Side-chain choices for a minibinder against a DUF424 protein

The target is a DUF424 domain-containing protein from unclassified Candidatus Micrarchaeota. Its site is built mostly from strands, with help from nearby loops and a helical segment, and it mixes hydrophobic side chains with polar and charged ones.

Target sequence: MFCRVHERFEADGSVTRVAAVCDAKLLGKKFESGGRVLDLKVHRSFYEGKRASAKEVLELLGGCKSANLVGEKAVACGKKAFGRAPSYKIKGVPVLLVFKA

Starting design, a helical minibinder of 93 residues: GSKSRMSKKDKAILLELELAALPLLFQSVSKKEFNKLSLKEQKRVLIEEMVEIVKDQLPELAKLILRVLNGEIPDPEVEKSFDEFYEEFMASQ

Predicted structure:
């Protein structure tokens, strides 16, 4: 898998952190189904930080409150780290965006 | 009932959503069709897609996002955050 942490620094000094995780085989591909598009060619850099094992991804997710996860391996890690959350599919590719409330 | 304003925690989750959702947004309309919309209509489409993403996980936050960004509840900080997100989204197209 590939993973990246996205940070935005706010004017009040707080930091917003989102984990992005994608199965390596999906990067550079585009998936379309039912009027929905998942373009991992245009959005490659959103997910492609470093290569990571499932163990490394689970460790990363343990320190994050939210994640954007794409692919069977990535979504499985997200469900393990954040519990039950609804995922959806685009052309058979599972997608999970999760927020720990 | 429902909250009348967004808490600090609600605002933090909204920022996480704005940052996380960018590659998933704009899936229901073509880029060409979206670009023909007015500024107001474009913002409405993005608000609706953000709400769809979270409504099952965080239904009360989804309602608050709609109320603030539709002008029902004044929150200048949230409005500014969304306008910055809109500019970032348009730059990524």
């Amino acid at each position: 898998m590939f993973c990246r942490v996205h940070e935005r620094f706010e004017a009040d000094g707080s930091v917003t952190r989102v984990a992005a995780v994608c199965d390596a085989k999906l990067l550079g591909k585009k998936f379309e189904s039912g009027g929905r598009v998942l373009d991992l060619k245009v959005h490659r850099s959103f997910y492609e930080g470093k290569r990571a094992s499932a163990k490394e991804v689970l460790e990363l997710l343990g320190g994050c409150k939210s994640a954007n996860l794409v692919g069977e391996k990535a979504v499985a890690c997200g469900k393990k780290a954040f519990g039950r959350a609804p995922s959806y599919k685009i052309k058979g590719v599972p997608v999970l965006l999760v927020f720990k409330a | 009932g429902s909250k009348s304003r967004m808490s600090k925690k609600d605002k933090a989750i909204l920022l996480e959503l704005e940052l996380a959702a960018l590659p998933l947004l704009f899936q229901s309309v073509s880029k060409k069709e979206f670009n023909k919309l007015s500024l107001k209509e474009q913002k409405r489409v993005l608000i609706e897609e953000m709400v769809e993403i979270v409504k099952d996980q965080l239904p009360e936050l989804a309602k608050l996002i709609l109320r603030v960004l539709n002008g029902e509840i004044p929150d200048p900080e949230v409005e500014k955050s969304f306008d910055e997100f809109y500019e970032e989204f348009m730059a990524s197209q």

None of these binders has been made or tested; the structures and binding effects are all predictions.

At the start, the binder's first helix supplies most of the interface, running from Lys9 beside target Ala101 to Leu24 against target Val95 and Leu97. Binder Gln27 joins in from the following loop, Ile53, Val54 and Gln57 from the third helix, and Glu88 from the fifth. Each design below adds one mutation to the working design, meaning the best so far, and is compared with it.

Against the working design, Glu16Phe likely loses on binding. The first-helix glutamate lies among target Thr16, Val18 and Phe99 and hydrogen-bonds to target Ser66. Phenylalanine cannot make that bond, which may be the cost, but the variant has no reliable bound structure in which to check. Glu16 stays.

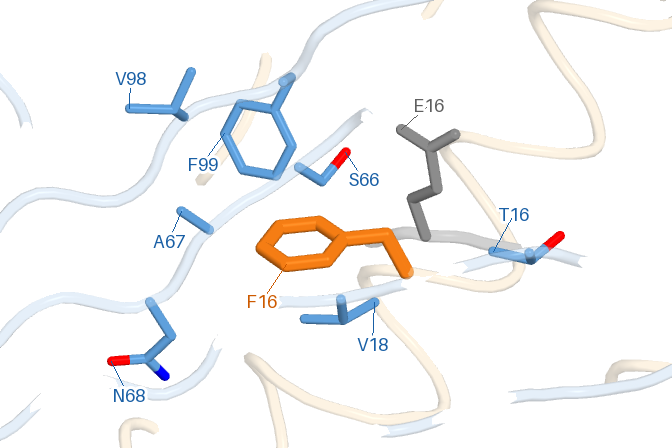
Glu16Phe near target Thr16, Val18, Ser66 and Phe99, with the old side chain gray, the new one orange and target residues blue. The close-ups each come from a single predicted structure, whose polar contacts are dashed; the text follows the consensus of the predictions, so the two can differ.

Benchmarked against the working design, the Val54Gln variant ranks lower for predicted binding. Val54, in the third helix, rests against target Phe99, while the glutamine variant cannot be placed with confidence. A longer, polar side chain is presumably a poorer partner for this aromatic ring, and the valine is kept.

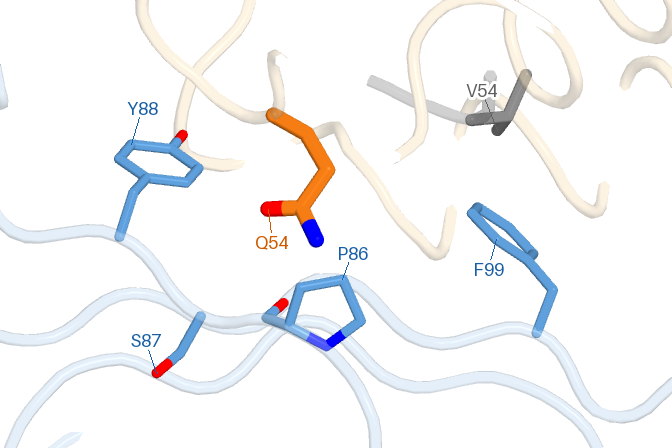
Val54Gln, with the variant laid onto the earlier design's pose, near target Pro86, Tyr88 and Phe99.

As a result of Ala20Lys, predicted affinity decreases sharply. The backbone of Ala20 hydrogen-bonds to target Asn68, so the first helix runs very close to the target here. The lysine variant's position is uncertain, but so close an approach probably leaves no room for a long, charged side chain. Ala20 remains.

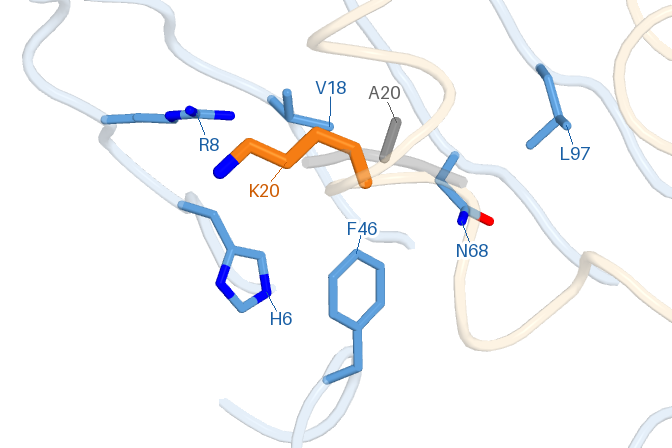
Ala20Lys among target Val18, Phe46, Asn68 and Leu97.

Once Pro23Phe is made, the modelled interaction with the target is severely undermined. Late in the first helix, the compact proline ring nestles against target His43, Phe46 and Tyr47, and proline often pairs well with aromatic faces. Phenylalanine yields no dependable complex and may simply be too large. The proline is retained.

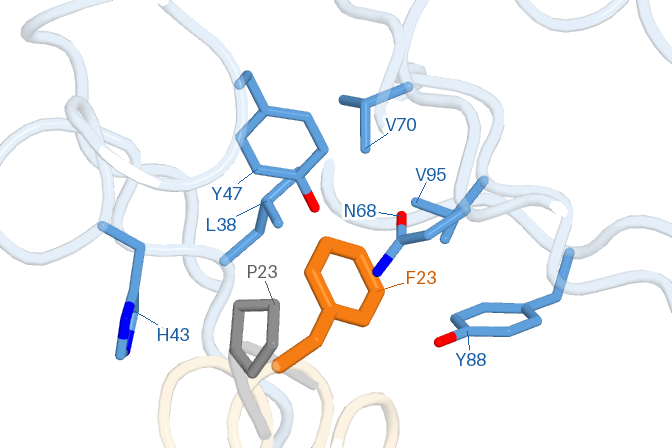
Pro23Phe, with the variant laid onto the earlier design's pose, near target His43, Tyr47 and Asn68.

What Ile13Thr does, basically, is leave predicted binding about as it was. The first-helix isoleucine only grazes target Phe99, and threonine makes no lasting contact, so there seems to be little to lose. Binder Leu15 picks up a contact with target Arg8, with no evident net benefit. The mutation is not carried forward.

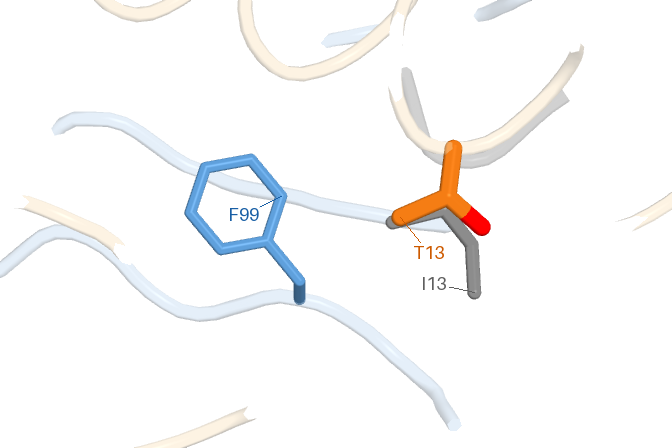
Ile13Thr beside target Phe99.

The binding prediction for Leu19Tyr is a loss. Leucine, in the first helix, covers target Thr16 and Val18. Tyrosine gives these up to lie against target Arg8 and hydrogen-bond to it, and binder Glu88 loses its salt bridge to that arginine. The lost contacts appear to outweigh the new ones, even with binder Ala20 now meeting target Phe99. The mutation is dropped.

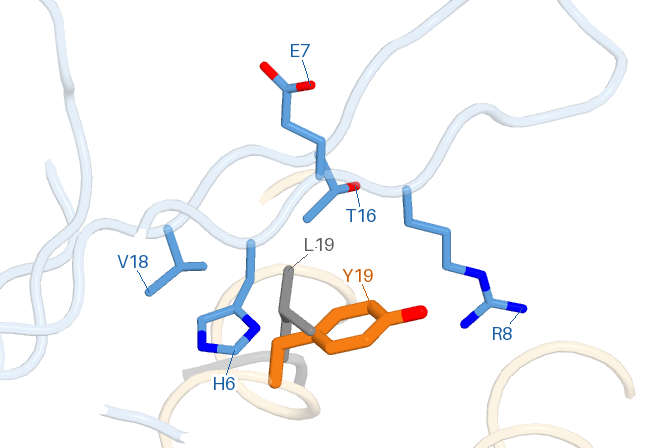
Leu19Tyr with target His6, Arg8, Thr16 and Val18.

Against the working design, Gln57Tyr likely loses on binding. From the third helix, glutamine hydrogen-bonds to the backbone of target Leu97. A backbone partner in a strand has little freedom to adjust, and a rigid tyrosine probably cannot match the amide's geometry, although the variant's placement is too uncertain to show this. Gln57 stays.

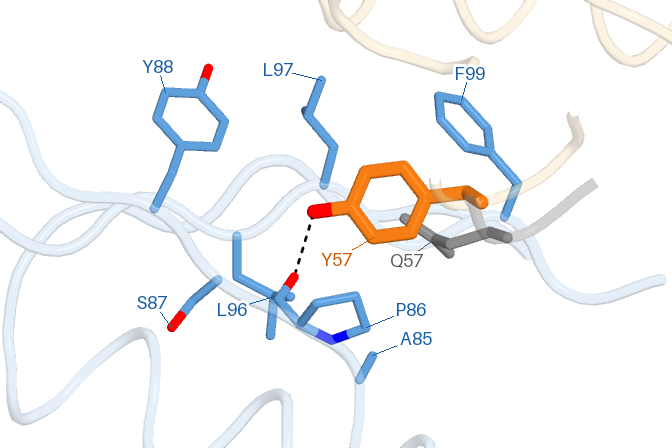
Gln57Tyr near target Pro86, Tyr88, Leu97 and Phe99.

Benchmarked against the working design, the Pro23Tyr variant ranks far lower for predicted binding. Proline's fit against target His43, Phe46 and Tyr47 again gives way to an unreliable complex. Adding a hydroxyl does not rescue a large aromatic side chain here, and the design is set aside.

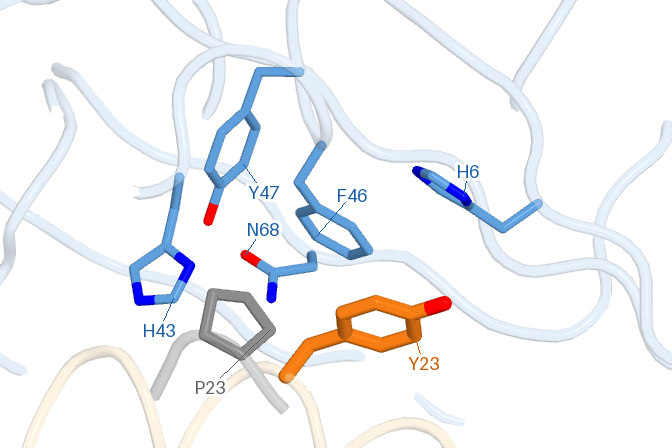
Pro23Tyr with target His43, Phe46 and Tyr47.

As a result of Leu19Val, predicted affinity increases. Valine keeps the contact with target Val18 and trades target Thr16 for His6 and Arg8. Binder Leu15 also meets Arg8, though the same contact accompanies Ile13Thr without a gain. The likelier explanation is that a shorter hydrophobic side chain seats the helix more snugly on the target's strands. This becomes the working design.

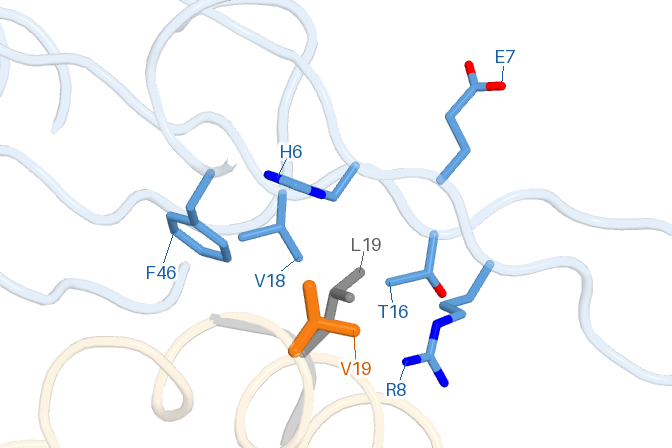
Leu19Val with target His6, Arg8, Thr16 and Val18.

Once Gln27Leu is made, the modelled interaction is undermined. The loop glutamine lies along target Arg36 and hydrogen-bonds to the backbone of target Val37, whereas leucine merely brushes target Gly35. Elsewhere, binder Gln57 exchanges target Pro86 for contact and a hydrogen bond with target Arg84, and target Phe99 gains binder Ile53 but loses binder Glu16. A nonpolar side chain may suit this polar edge poorly, though the scattered changes obscure the cause. Gln27 is kept.

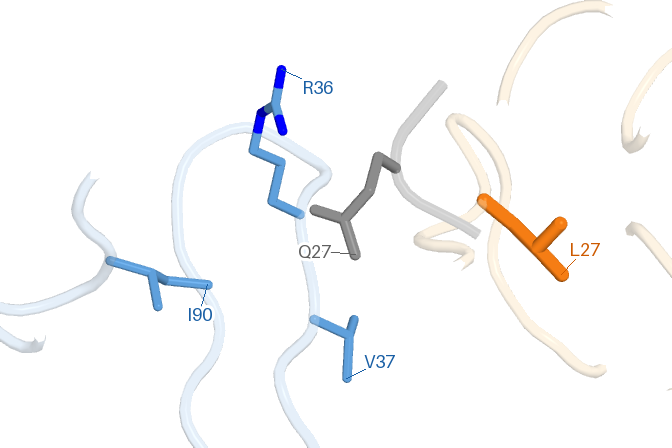
Gln27Leu near target Arg36, Val37 and Ile90.

What Gln27Asn does, basically, is leave expected binding much as it was. The shorter amide only skims target Val37, giving up the backbone hydrogen bond and the contact with target Arg36, while binder Leu58 reaches target Phe99. That hydrogen bond thus looks dispensable, and its loss alone is unlikely to explain the leucine result. The working design is unchanged.

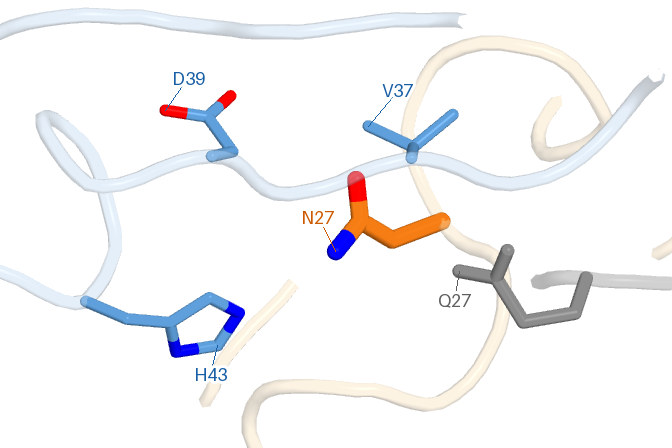
Gln27Asn, with the old binder laid onto the new pose, near target Val37, Asp39 and His43.

The binding prediction for Lys9Met is essentially no change. Near the start of the first helix, lysine hardly reaches target Ala101, while methionine settles against it, and binder Gln57 loses touch with target Pro86. A small residue at the very end of the target probably offers little surface to bury. Lys9 remains.

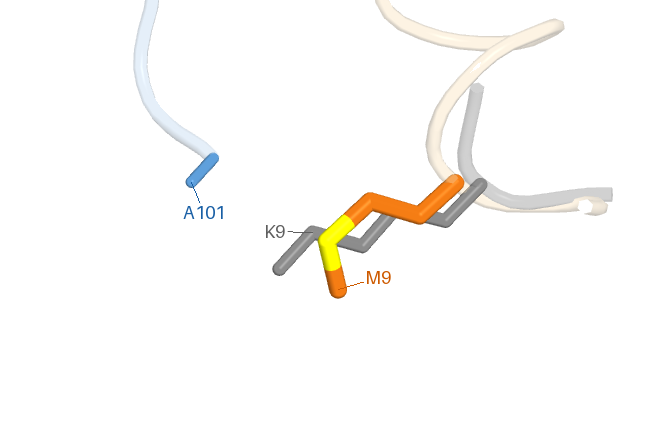
Lys9Met beside target Ala101.

Against the working design, Ile13Lys likely wins on binding. In place of isoleucine's glancing contact with target Phe99, lysine hydrogen-bonds to the backbone of target Lys100. Binder Leu58 gains target Phe99 and binder Gln57 loses target Pro86, but each shift also occurs in a design that ties. The gain therefore plausibly comes from a donor long enough to reach the backbone, which threonine does not. Lys13 joins Val19 in the working design.

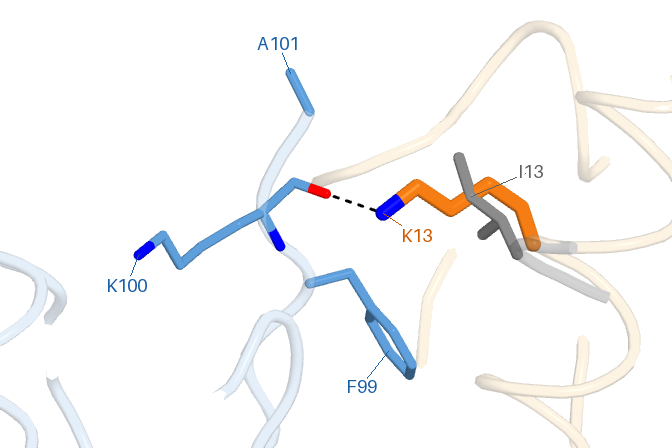
Ile13Lys with target Phe99, Lys100 and Ala101.

Benchmarked against the working design, the Ile53Gln variant ranks about equally for predicted binding. Both third-helix side chains lean on target Leu97, and glutamine adds a hydrogen bond to target Tyr88. Polar groups must shed water to pair up, so the new bond may only repay that cost. Ile53 is retained.

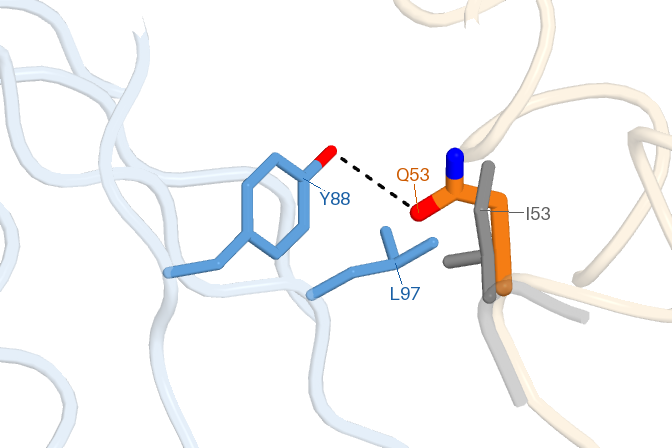
Ile53Gln with target Tyr88 and Leu97.

As a result of Glu16Tyr, predicted affinity decreases. Tyrosine keeps target Thr16 and Phe99 as neighbours and spreads over target Val18, Lys65 and Ser66, but it lacks glutamate's hydrogen bond to Ser66. Binder Lys13 also loses its bond to target Lys100, and binder Ala20 leaves target Phe99. As with phenylalanine, a bulky ring seems a poor substitute for the polar interaction, despite its broader contact here. Glu16 stays.

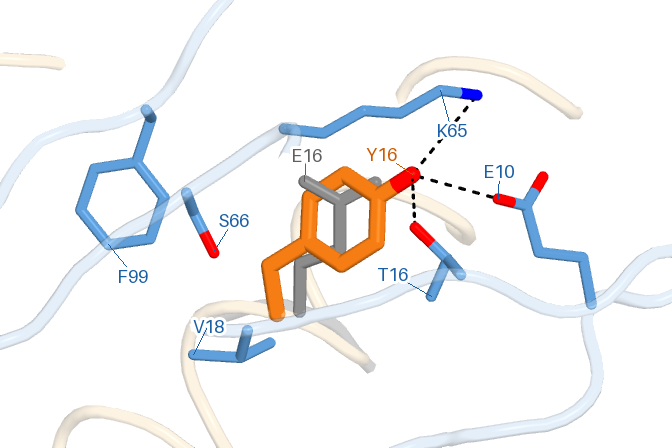
Glu16Tyr among target Thr16, Val18, Lys65, Ser66 and Phe99.

Once Val19Tyr is made, the modelled interaction is greatly weakened. Valine fits against target His6, Arg8 and Val18, whereas tyrosine engages only Arg8, through contact and a hydrogen bond. Both tyrosine designs at this position abandon target Val18, which suggests that compact hydrophobic packing matters more here than the added bond. Val19 is kept.

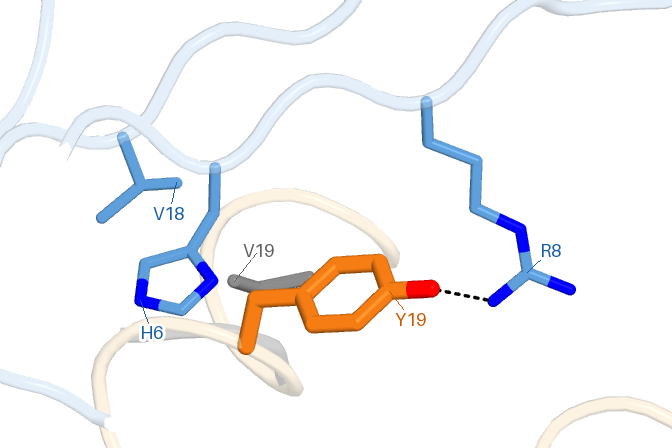
Val19Tyr with target His6, Arg8 and Val18.

What Leu17Val does, basically, is boost predicted binding. Both first-helix side chains sit against target Phe99, so the contacts do not explain the gain. The smaller valine may simply fit more comfortably beside the ring. Val17 is carried forward with Lys13 and Val19.

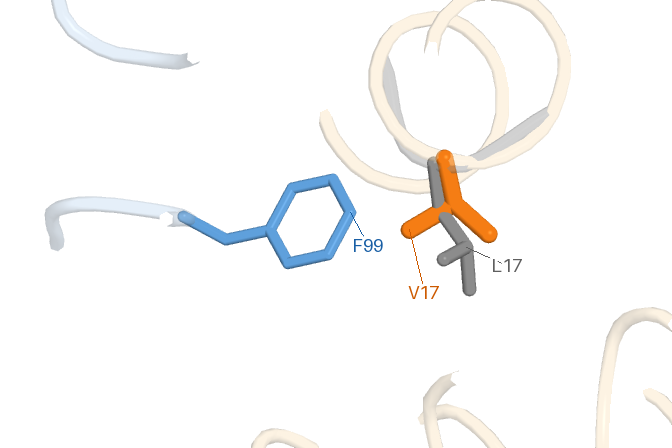
Leu17Val beside target Phe99.

The binding prediction for Val54Phe is a loss. Phenylalanine meets target Phe99, as valine does. Binder Gln27 even regains target Arg36 and its bond to the Val37 backbone, and binder Ile53 returns to target Leu97, so the contacts give no clear reason. Taken with Val54Gln, the result suggests a need for a side chain that is both small and nonpolar. Val54 remains.

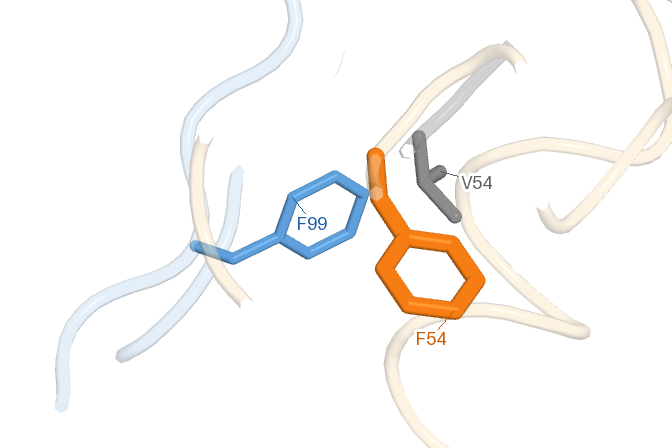
Val54Phe beside target Phe99.

Against the working design, Pro23Asn likely loses heavily on binding. Proline's contacts with target His43, Phe46 and Tyr47 have no trustworthy counterpart in the variant. Asparagine is much smaller than phenylalanine or tyrosine, so bulk alone is unlikely to explain the losses at this position. Proline's nonpolar ring, or the shape it imposes on the backbone, probably matters, and it is kept.

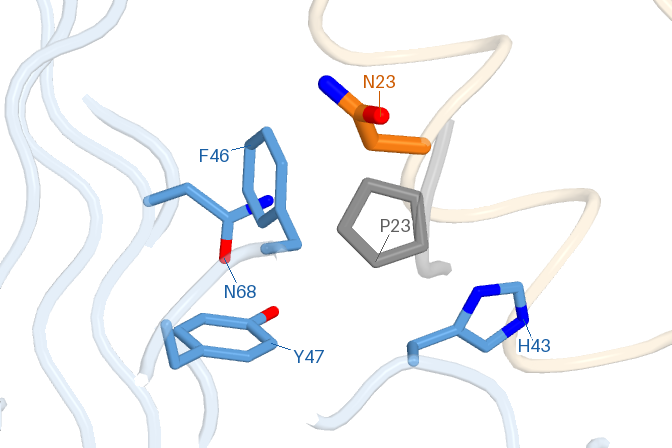
Pro23Asn with target His43, Phe46, Tyr47 and Asn68.

The best design overall combines Ile13Lys, Leu17Val and Leu19Val. It ranks far above the start for predicted binding, and its interface is modelled with confidence.

Final sequence: GSKSRMSKKDKAKLLEVEVAALPLLFQSVSKKEFNKLSLKEQKRVLIEEMVEIVKDQLPELAKLILRVLNGEIPDPEVEKSFDEFYEEFMASQ

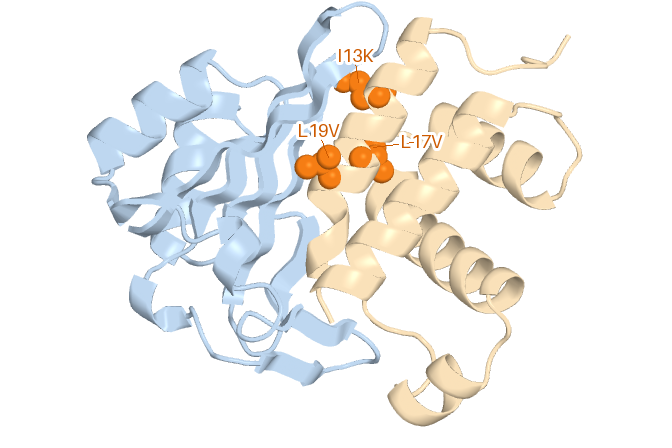
The whole final complex, with the target pale blue, the binder pale orange and the side chains that differ from the start as orange spheres.

For this target, the predictions favor a first helix with compact side chains along its contact face. Binder Val17 meets target Phe99, Val19 meets target His6, Arg8 and Val18, Ala20 brings the backbone up to target Asn68, and Pro23 sits against target His43, Phe46 and Tyr47. Binder Val54 adds a small hydrophobic partner for target Phe99. Binder Leu15, Leu24, Phe26, Leu58 and Glu88 also lie in the final interface, though no mutation tests them.

Around this core, the predictions favor flexible polar side chains that reach specific partners: binder Lys13 to the backbone of target Lys100, Glu16 to target Ser66, and Gln57 to target Arg84 and the backbone of target Leu97 and Phe99. Binder position 27 accepts either amide but fares worse with leucine, while positions 9 and 53 each tolerate the replacement tried.

Above all, the predictions argue against replacing binder Pro23, putting lysine at position 20 or putting tyrosine at 19. They also disfavor aromatic rings at 16, 54 and 57, and glutamine at 54. Extra contact or an extra hydrogen bond does not by itself improve predicted binding; on this surface, the size and fit of the side chain appear to count for more.